Researcher: The target is a fimbrial protein from Enterobacter.

Target sequence: MKRYQRGTLSLLLFLATAGVQASPDNVHFTGNLLGGICKMEMQNGVLDTVTFPDIAASDLMLRGHSARQPVRLRLYDCPPSVQKNGVRVTFHGTEVTGMRGFLAFDATSIASGVGIGLEMLNGVSVLVNDPVGATFPLADGNNDLMLNAWLQVIPGQDVLSGTFTATSTVIFDYL

Starting minibinder: DSAMKLHIFGVLDLNTIEAALKKNPKLQKKFQKLFKKFQKTKDPKEQKKIFEEMMKVVKEALKEAQQ

Structure prediction before any mutation:
Amino acid sequence: MKRYQRGTLSLLLFLATAGVQASPDNVHFTGNLLGGICKMEMQNGVLDTVTFPDIAASDLMLRGHSARQPVRLRLYDCPPSVQKNGVRVTFHGTEVTGMRGFLAFDATSIASGVGIGLEMLNGVSVLVNDPVGATFPLADGNNDLMLNAWLQVIPGQDVLSGTFTATSTVIFDYL
Amino acid sequence: DSAMKLHIFGVLDLNTIEAALKKNPKLQKKFQKLFKKFQKTKDPKEQKKIFEEMMKVVKEALKEAQQ
Repeated sequence: MKRYQRGTLSLLLFLATAGVQASPDNVHFTGNLLGGICKMEMQNGVLDTVTFPDIAASDLMLRGHSARQPVRLRLYDCPPSVQKNGVRVTFHGTEVTGMRGFLAFDATSIASGVGIGLEMLNGVSVLVNDPVGATFPLADGNNDLMLNAWLQVIPGQDVLSGTFTATSTVIFDYL
Repeated sequence: DSAMKLHIFGVLDLNTIEAALKKNPKLQKKFQKLFKKFQKTKDPKEQKKIFEEMMKVVKEALKEAQQ
């Protein structure tokens, strides 16, 4: 088990002598995770950050949605074995209640009345928590998997001013 | 933990937030320092922590502006 899944009842956090079981599989199979798939450009588990420019809440309500912001997922050193069929990317997180496939703001956000949509560059929607996701071809060298994110007004809600954050878990499935 | 993340940040009505901050110079200075730090930080995990601190300052400023 990963270290974050262990121990619901551990009382000894700092003077811990041995009590953690390391899985021998972690030592024996690390190469397999790298050898058959692309390498990913990320820092501390984060593939990309997207910052929306300021937008007036009244303008967002009038238009119903924001302009698109690019999302760039970078892959490199893709072996020929994965290039034949490409990769499916799925996004996971908390959905807006009543707006299927839209990512909710984190609970610490001050702004409200808005969800986050994802789409391919051709405008085809990419629903959060949906196994269809977005499929991309892969080529030699660097592969920039491009999507758009936007802010979508939630029907029947006022848009309230403030700061916001959101997080999605991104999963890659080589086809 | 091998979870791969996308982080999203933003602001709606920055002018309203700035107006509320102007009413409390201590909060305004704190926000400005955090914003500069946010812009300089390249580590996405640290960027999120700094932005969350900025959000706390904004929340306090908006509460005071309603009084």

Modeller: All structures and binding effects discussed here are predicted by computation, not measured in a laboratory.

Researcher: What does F51L do to the binder?

Modeller: Predicted affinity falls sharply. Phe51, in the binder's third helix, rests against target Thr163 and Thr165, whereas leucine makes no steady contact. The broad ring probably covers these strand threonines in a way leucine cannot.

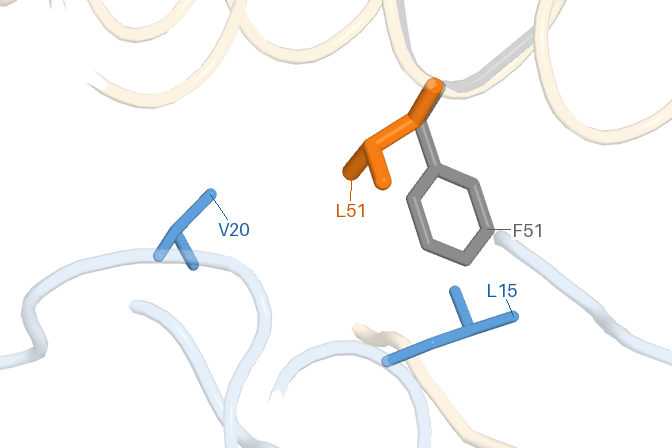
F51L near target Leu15 and Val20, with the old side chain gray, the new one orange and target residues blue. Here and below, any dashes link polar atoms that lie close in one sampled model; the text goes by what most predictions agree on, which may be fewer bonds.

Researcher: And I17L, in the first helix?

Modeller: The modelled interaction gets weaker. Both side chains touch target Gly162, so the contacts don't explain the loss.

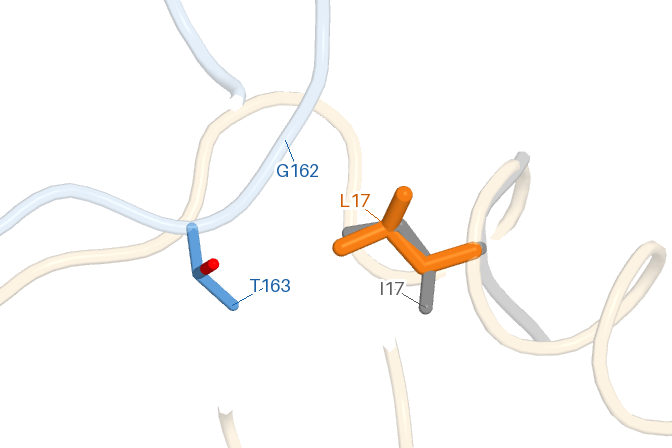
I17L beside target Gly162 and Thr163.

Researcher: What about H7S+V11Y+D13M?

Modeller: Predicted affinity decreases greatly, and the variant has no reliable placement. In the parent, binder His7 lies against target Val46 and Thr167, Val11 grazes the surface, and Asp13 hydrogen-bonds to Ser161 and the Ala57 backbone. Methionine cannot reproduce those side-chain bonds, but no mutation can be singled out.

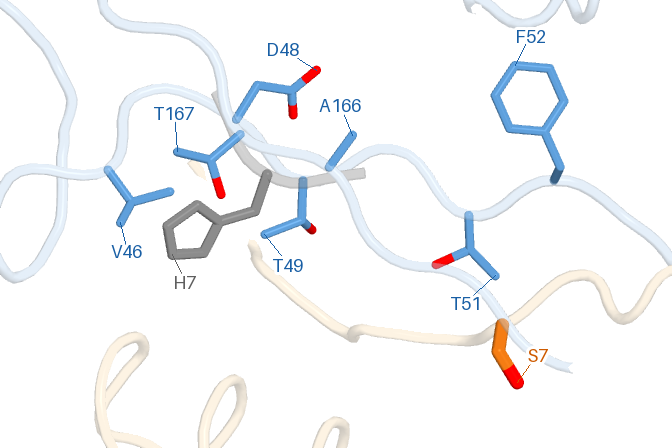
H7S on the parent's pose, near target Val46, Asp48 and Thr167.

Researcher: How does F38Y fare, in the second helix?

Modeller: The modelled interaction becomes much weaker. Binder Phe38 only brushes target Thr51; tyrosine meets Gln21 instead, and the pose shifts. Hydrogen bonds from binder Lys5 to target Thr169 and binder Asp43 to target Asn44 disappear. The added hydroxyl may not fit the original arrangement.

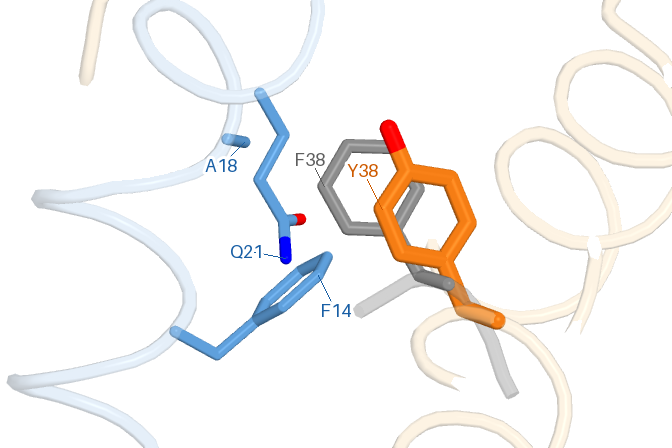
F38Y with target Phe14, Ala18 and Gln21.

Researcher: What happens with T16K?

Modeller: Predicted affinity rises, and this variant becomes the parent. Thr16, in the binder's first helix, has no steady contact, and lysine just reaches target Ser161. That hardly explains the gain, though lysine does generally suit helices better than threonine.

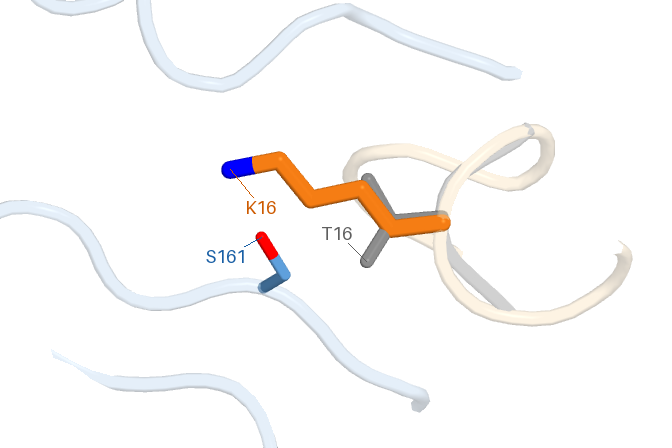
T16K beside target Ser161.

Researcher: And D1S+D13G+M55Q?

Modeller: Predicted affinity falls steeply, with no dependable pose. Binder Asp1 has no steady contact to lose, but glycine removes Asp13's hydrogen-bonding side chain, and glutamine replaces the methionine lying against target Thr108 and Thr163. Their effects cannot be separated.

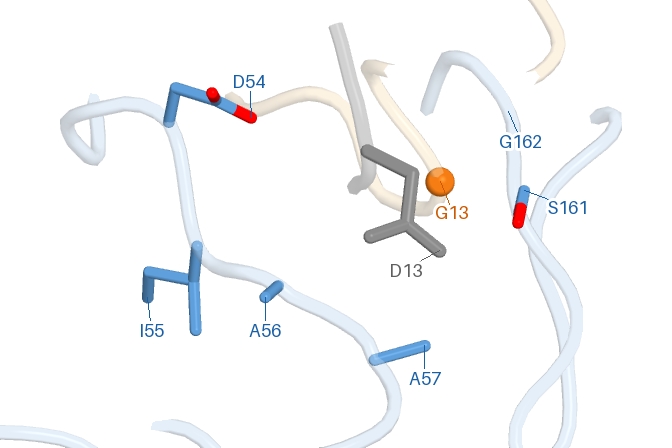
D13G on the parent's pose, near target Asp54, Ala57 and Ser161.

Researcher: What comes of D13I+K16T+K45N?

Modeller: There is a large decrease in predicted affinity, and the complex is again uncertain. The variant undoes the helpful Lys16, shortens binder Lys45 beside target Asn44, and puts a hydrophobic side chain in Asp13's polar site. Any of these could contribute.

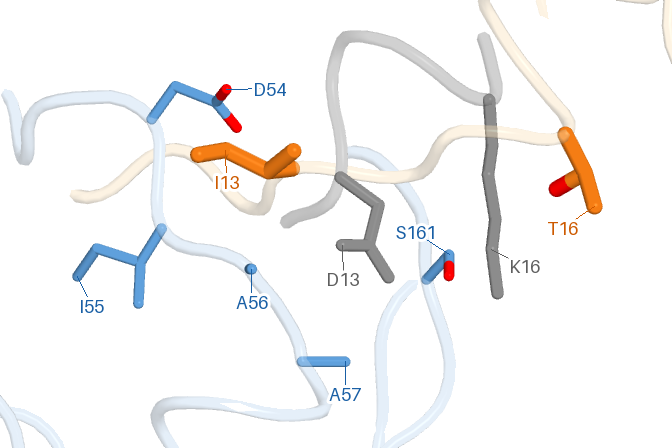
D13I+K16T on the parent's pose, near target Asp54, Ala57 and Ser161.

Researcher: What about V11I, in the binder's strand?

Modeller: The modelled interaction gets stronger, so Ile11 is carried forward. Valine only skims its neighbours, while isoleucine settles against target Thr163, probably filling spare room while keeping a strand-friendly branched shape. Contacts also rearrange at the strand's start, where binder Ser2 gains backbone bonding with target Phe172.

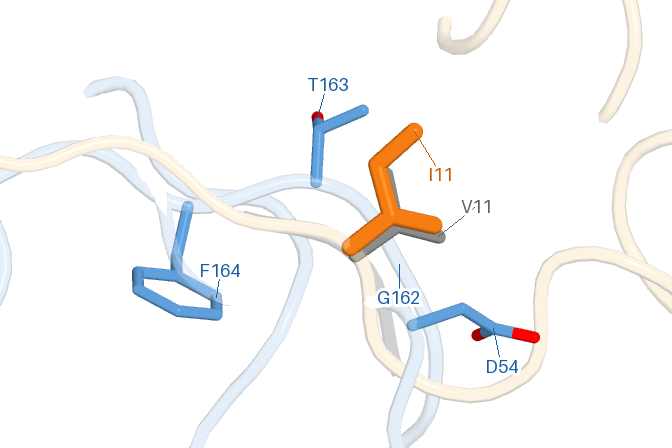
V11I among target Asp54, Gly162, Thr163 and Phe164.

Researcher: How about D1H+L6V+K16S?

Modeller: Predicted affinity drops a long way. Histidine removes the like-charge pairing of binder Asp1 with target Asp173, but valine loses Leu6's contacts with target Asp48, Thr49 and Val71, touching Val170 instead. Serine, like Lys16, only grazes target Ser161. Poorer filling at position 6 is a plausible cause, though it isn't isolated.

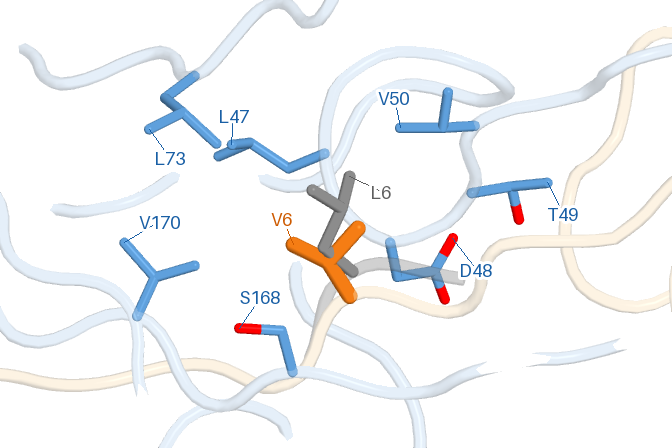
L6V among target Asp48, Thr49, Ser168 and Val170.

Researcher: What does D13E do?

Modeller: Predicted affinity decreases. Glutamate keeps the charge and the same contacts, including hydrogen bonds to target Ala57 and Ser161, so the reason is unclear. The longer side chain may make those bonds less comfortably.

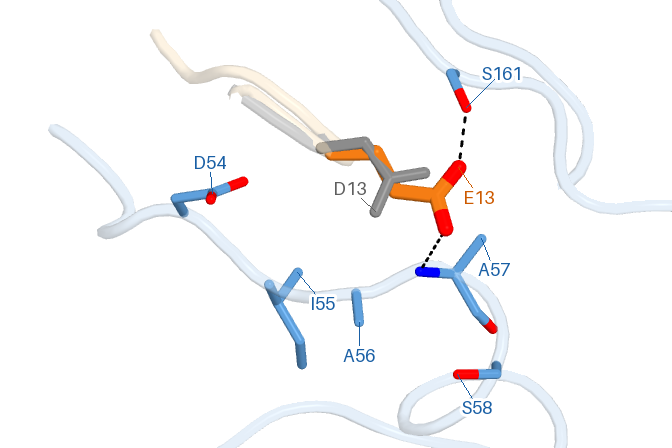
D13E near target Asp54, Ala57 and Ser161.

Researcher: And L6H?

Modeller: The modelled interaction weakens. Histidine still touches target Val71, reaches Val50 and adds a hydrogen bond to Asp48. That bond may not repay the cost of placing a polar ring among hydrophobic side chains.

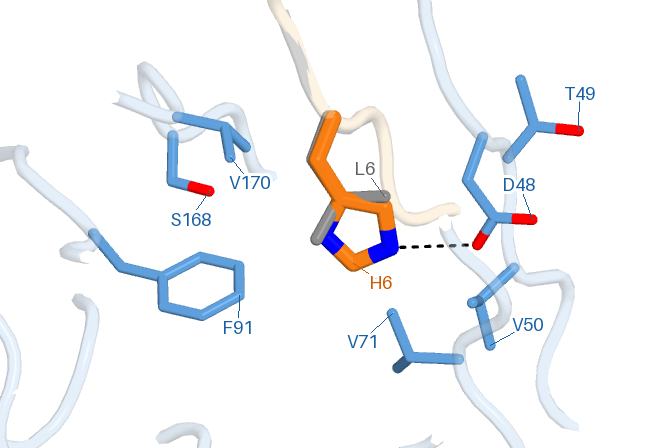
L6H among target Asp48, Val50 and Val71.

Researcher: What is the result of F9Q+L12Y+D13Y?

Modeller: Predicted affinity falls heavily, and no trustworthy pose emerges. In the parent, binder Phe9 covers target Thr49 and Thr165, and Leu12 nestles among Leu60, Ala111 and Phe164. Losing the ring, crowding that pocket or replacing Asp13 could each be responsible.

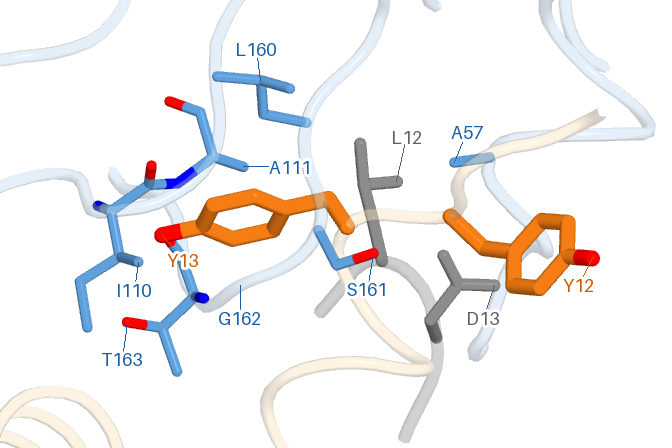
L12Y+D13Y on the parent's pose, near target Ala57, Ala111 and Ser161.

Researcher: How does D1S+K5P+L14M compare?

Modeller: Predicted affinity is essentially unchanged, and the parent stays. Serine removes the like charge near target Asp173, and methionine keeps Leu14's contacts with target Asp54. Proline still touches target Leu47 but loses Lys5's hydrogen bonds to Val46, Asp48 and Thr169. Gains and losses may cancel.

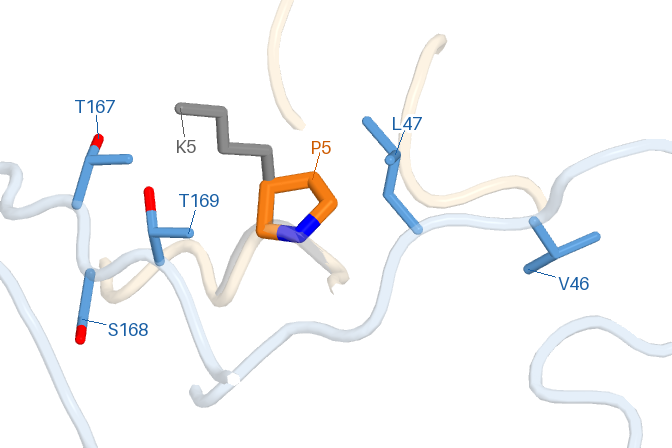
K5P near target Val46, Leu47 and Thr169.

Researcher: And K5P+H7Y+M55Q?

Modeller: Predicted affinity increases, making this the new parent. Binder Pro5 rests on target Val46 and bonds through its backbone to Leu47. Tyr7 lies against target Thr49 and Thr167, giving up histidine's hydrogen bonds to Asp48 and Thr167. Gln55 trades methionine's wider contact for a hydrogen bond to target Thr163. An aromatic ring and an amide both plausibly suit this threonine-rich surface, but the credit belongs to the combination.

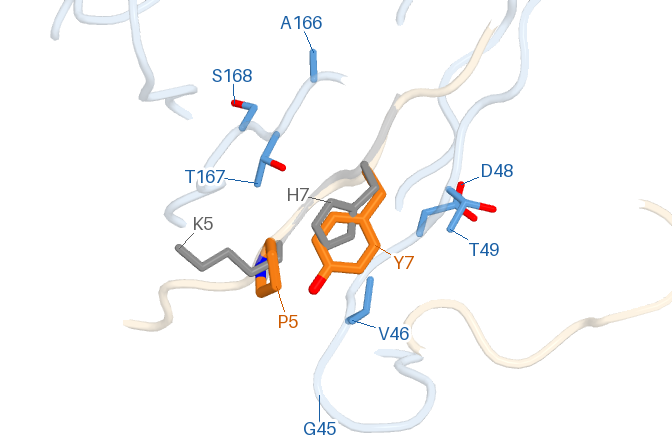
H7Y+K5P near target Val46, Thr49 and Thr167.

Researcher: What does K45E do, in the third helix?

Modeller: The modelled interaction stays about as strong. Binder Lys45 touches target Val46 and hydrogen-bonds to the Asn44 backbone, while glutamate has no steady contact. Those contacts apparently contribute little, and the parent keeps lysine.

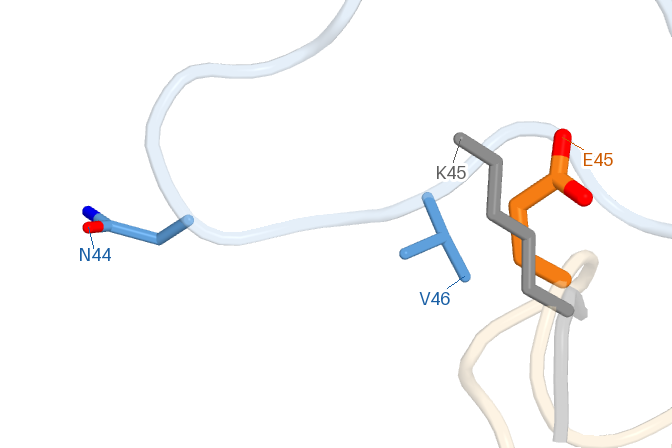
K45E beside target Asn44 and Val46.

Researcher: What about M4Y?

Modeller: Predicted affinity holds roughly level, so Met4 remains. Tyrosine keeps the contacts with target Met40 and Leu47 and adds Met42 and Phe172. This hydrophobic patch seems to accept the larger side chain without rewarding it.

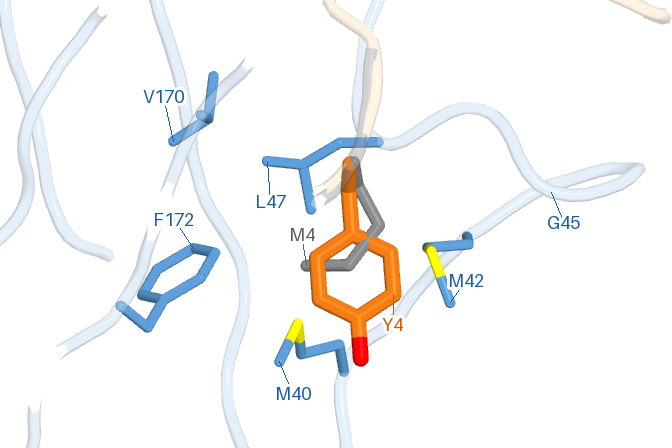
M4Y among target Met40, Met42, Leu47 and Phe172.

Researcher: And I8V?

Modeller: There is little change in predicted affinity, and Ile8 stays. Valine loses touch with target Val50 but retains Phe52, Ile116 and Ala166, which probably suffices.

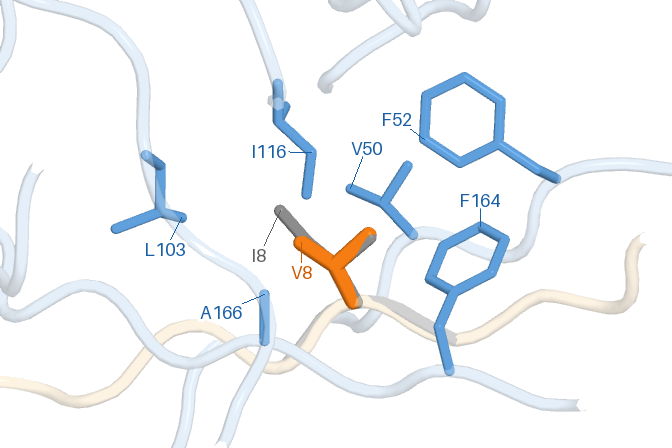
I8V among target Val50, Phe52, Ile116 and Ala166.

Researcher: Which design is best overall?

Modeller: The one carrying K5P+H7Y+V11I+T16K+M55Q. Its predicted affinity is far above the starting design's, and its interface is modelled with confidence.

Final sequence: DSAMPLYIFGILDLNKIEAALKKNPKLQKKFQKLFKKFQKTKDPKEQKKIFEEMQKVVKEALKEAQQ

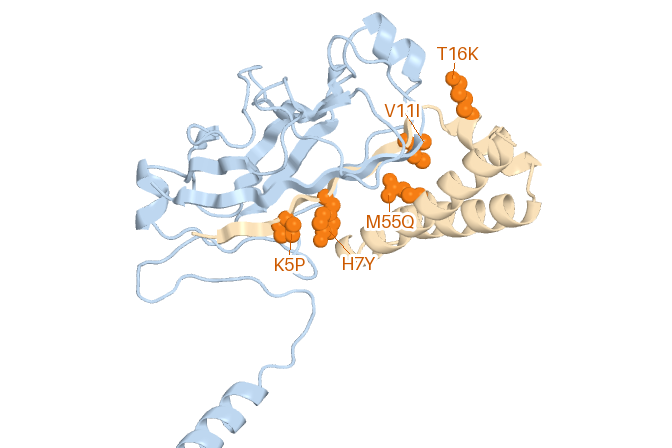
The final complex, with the target pale blue, the binder pale orange and side chains that differ from the start as orange spheres.

Researcher: So what does this target want from a binder?

Modeller: The predictions favor a strand that pairs through its backbone with target Val50 and Phe52 on one side and the stretch from Gly162 to Phe172 on the other. Binder positions 4, 6, 8 and 12 supply hydrophobic side chains: methionine or tyrosine at 4, leucine at 6, isoleucine or valine at 8, and leucine at 12, though that position is never varied alone.

The target's threonines are best covered by binder Phe9, Ile11 and Phe51, with Tyr7 and Gln55 favored as a set with Pro5. Just past the strand, the predictions prefer Asp13, bonding to target Ala57 and Ser161, along with Lys16 and Ile17.

They argue against histidine at binder position 6, tyrosine at 38 and leucine at 17 or 51. Replacing Asp13 also looks risky, since every variant that does so has lower predicted affinity, even with glutamate alone. Extra contacts by themselves do not guarantee a stronger modelled interaction.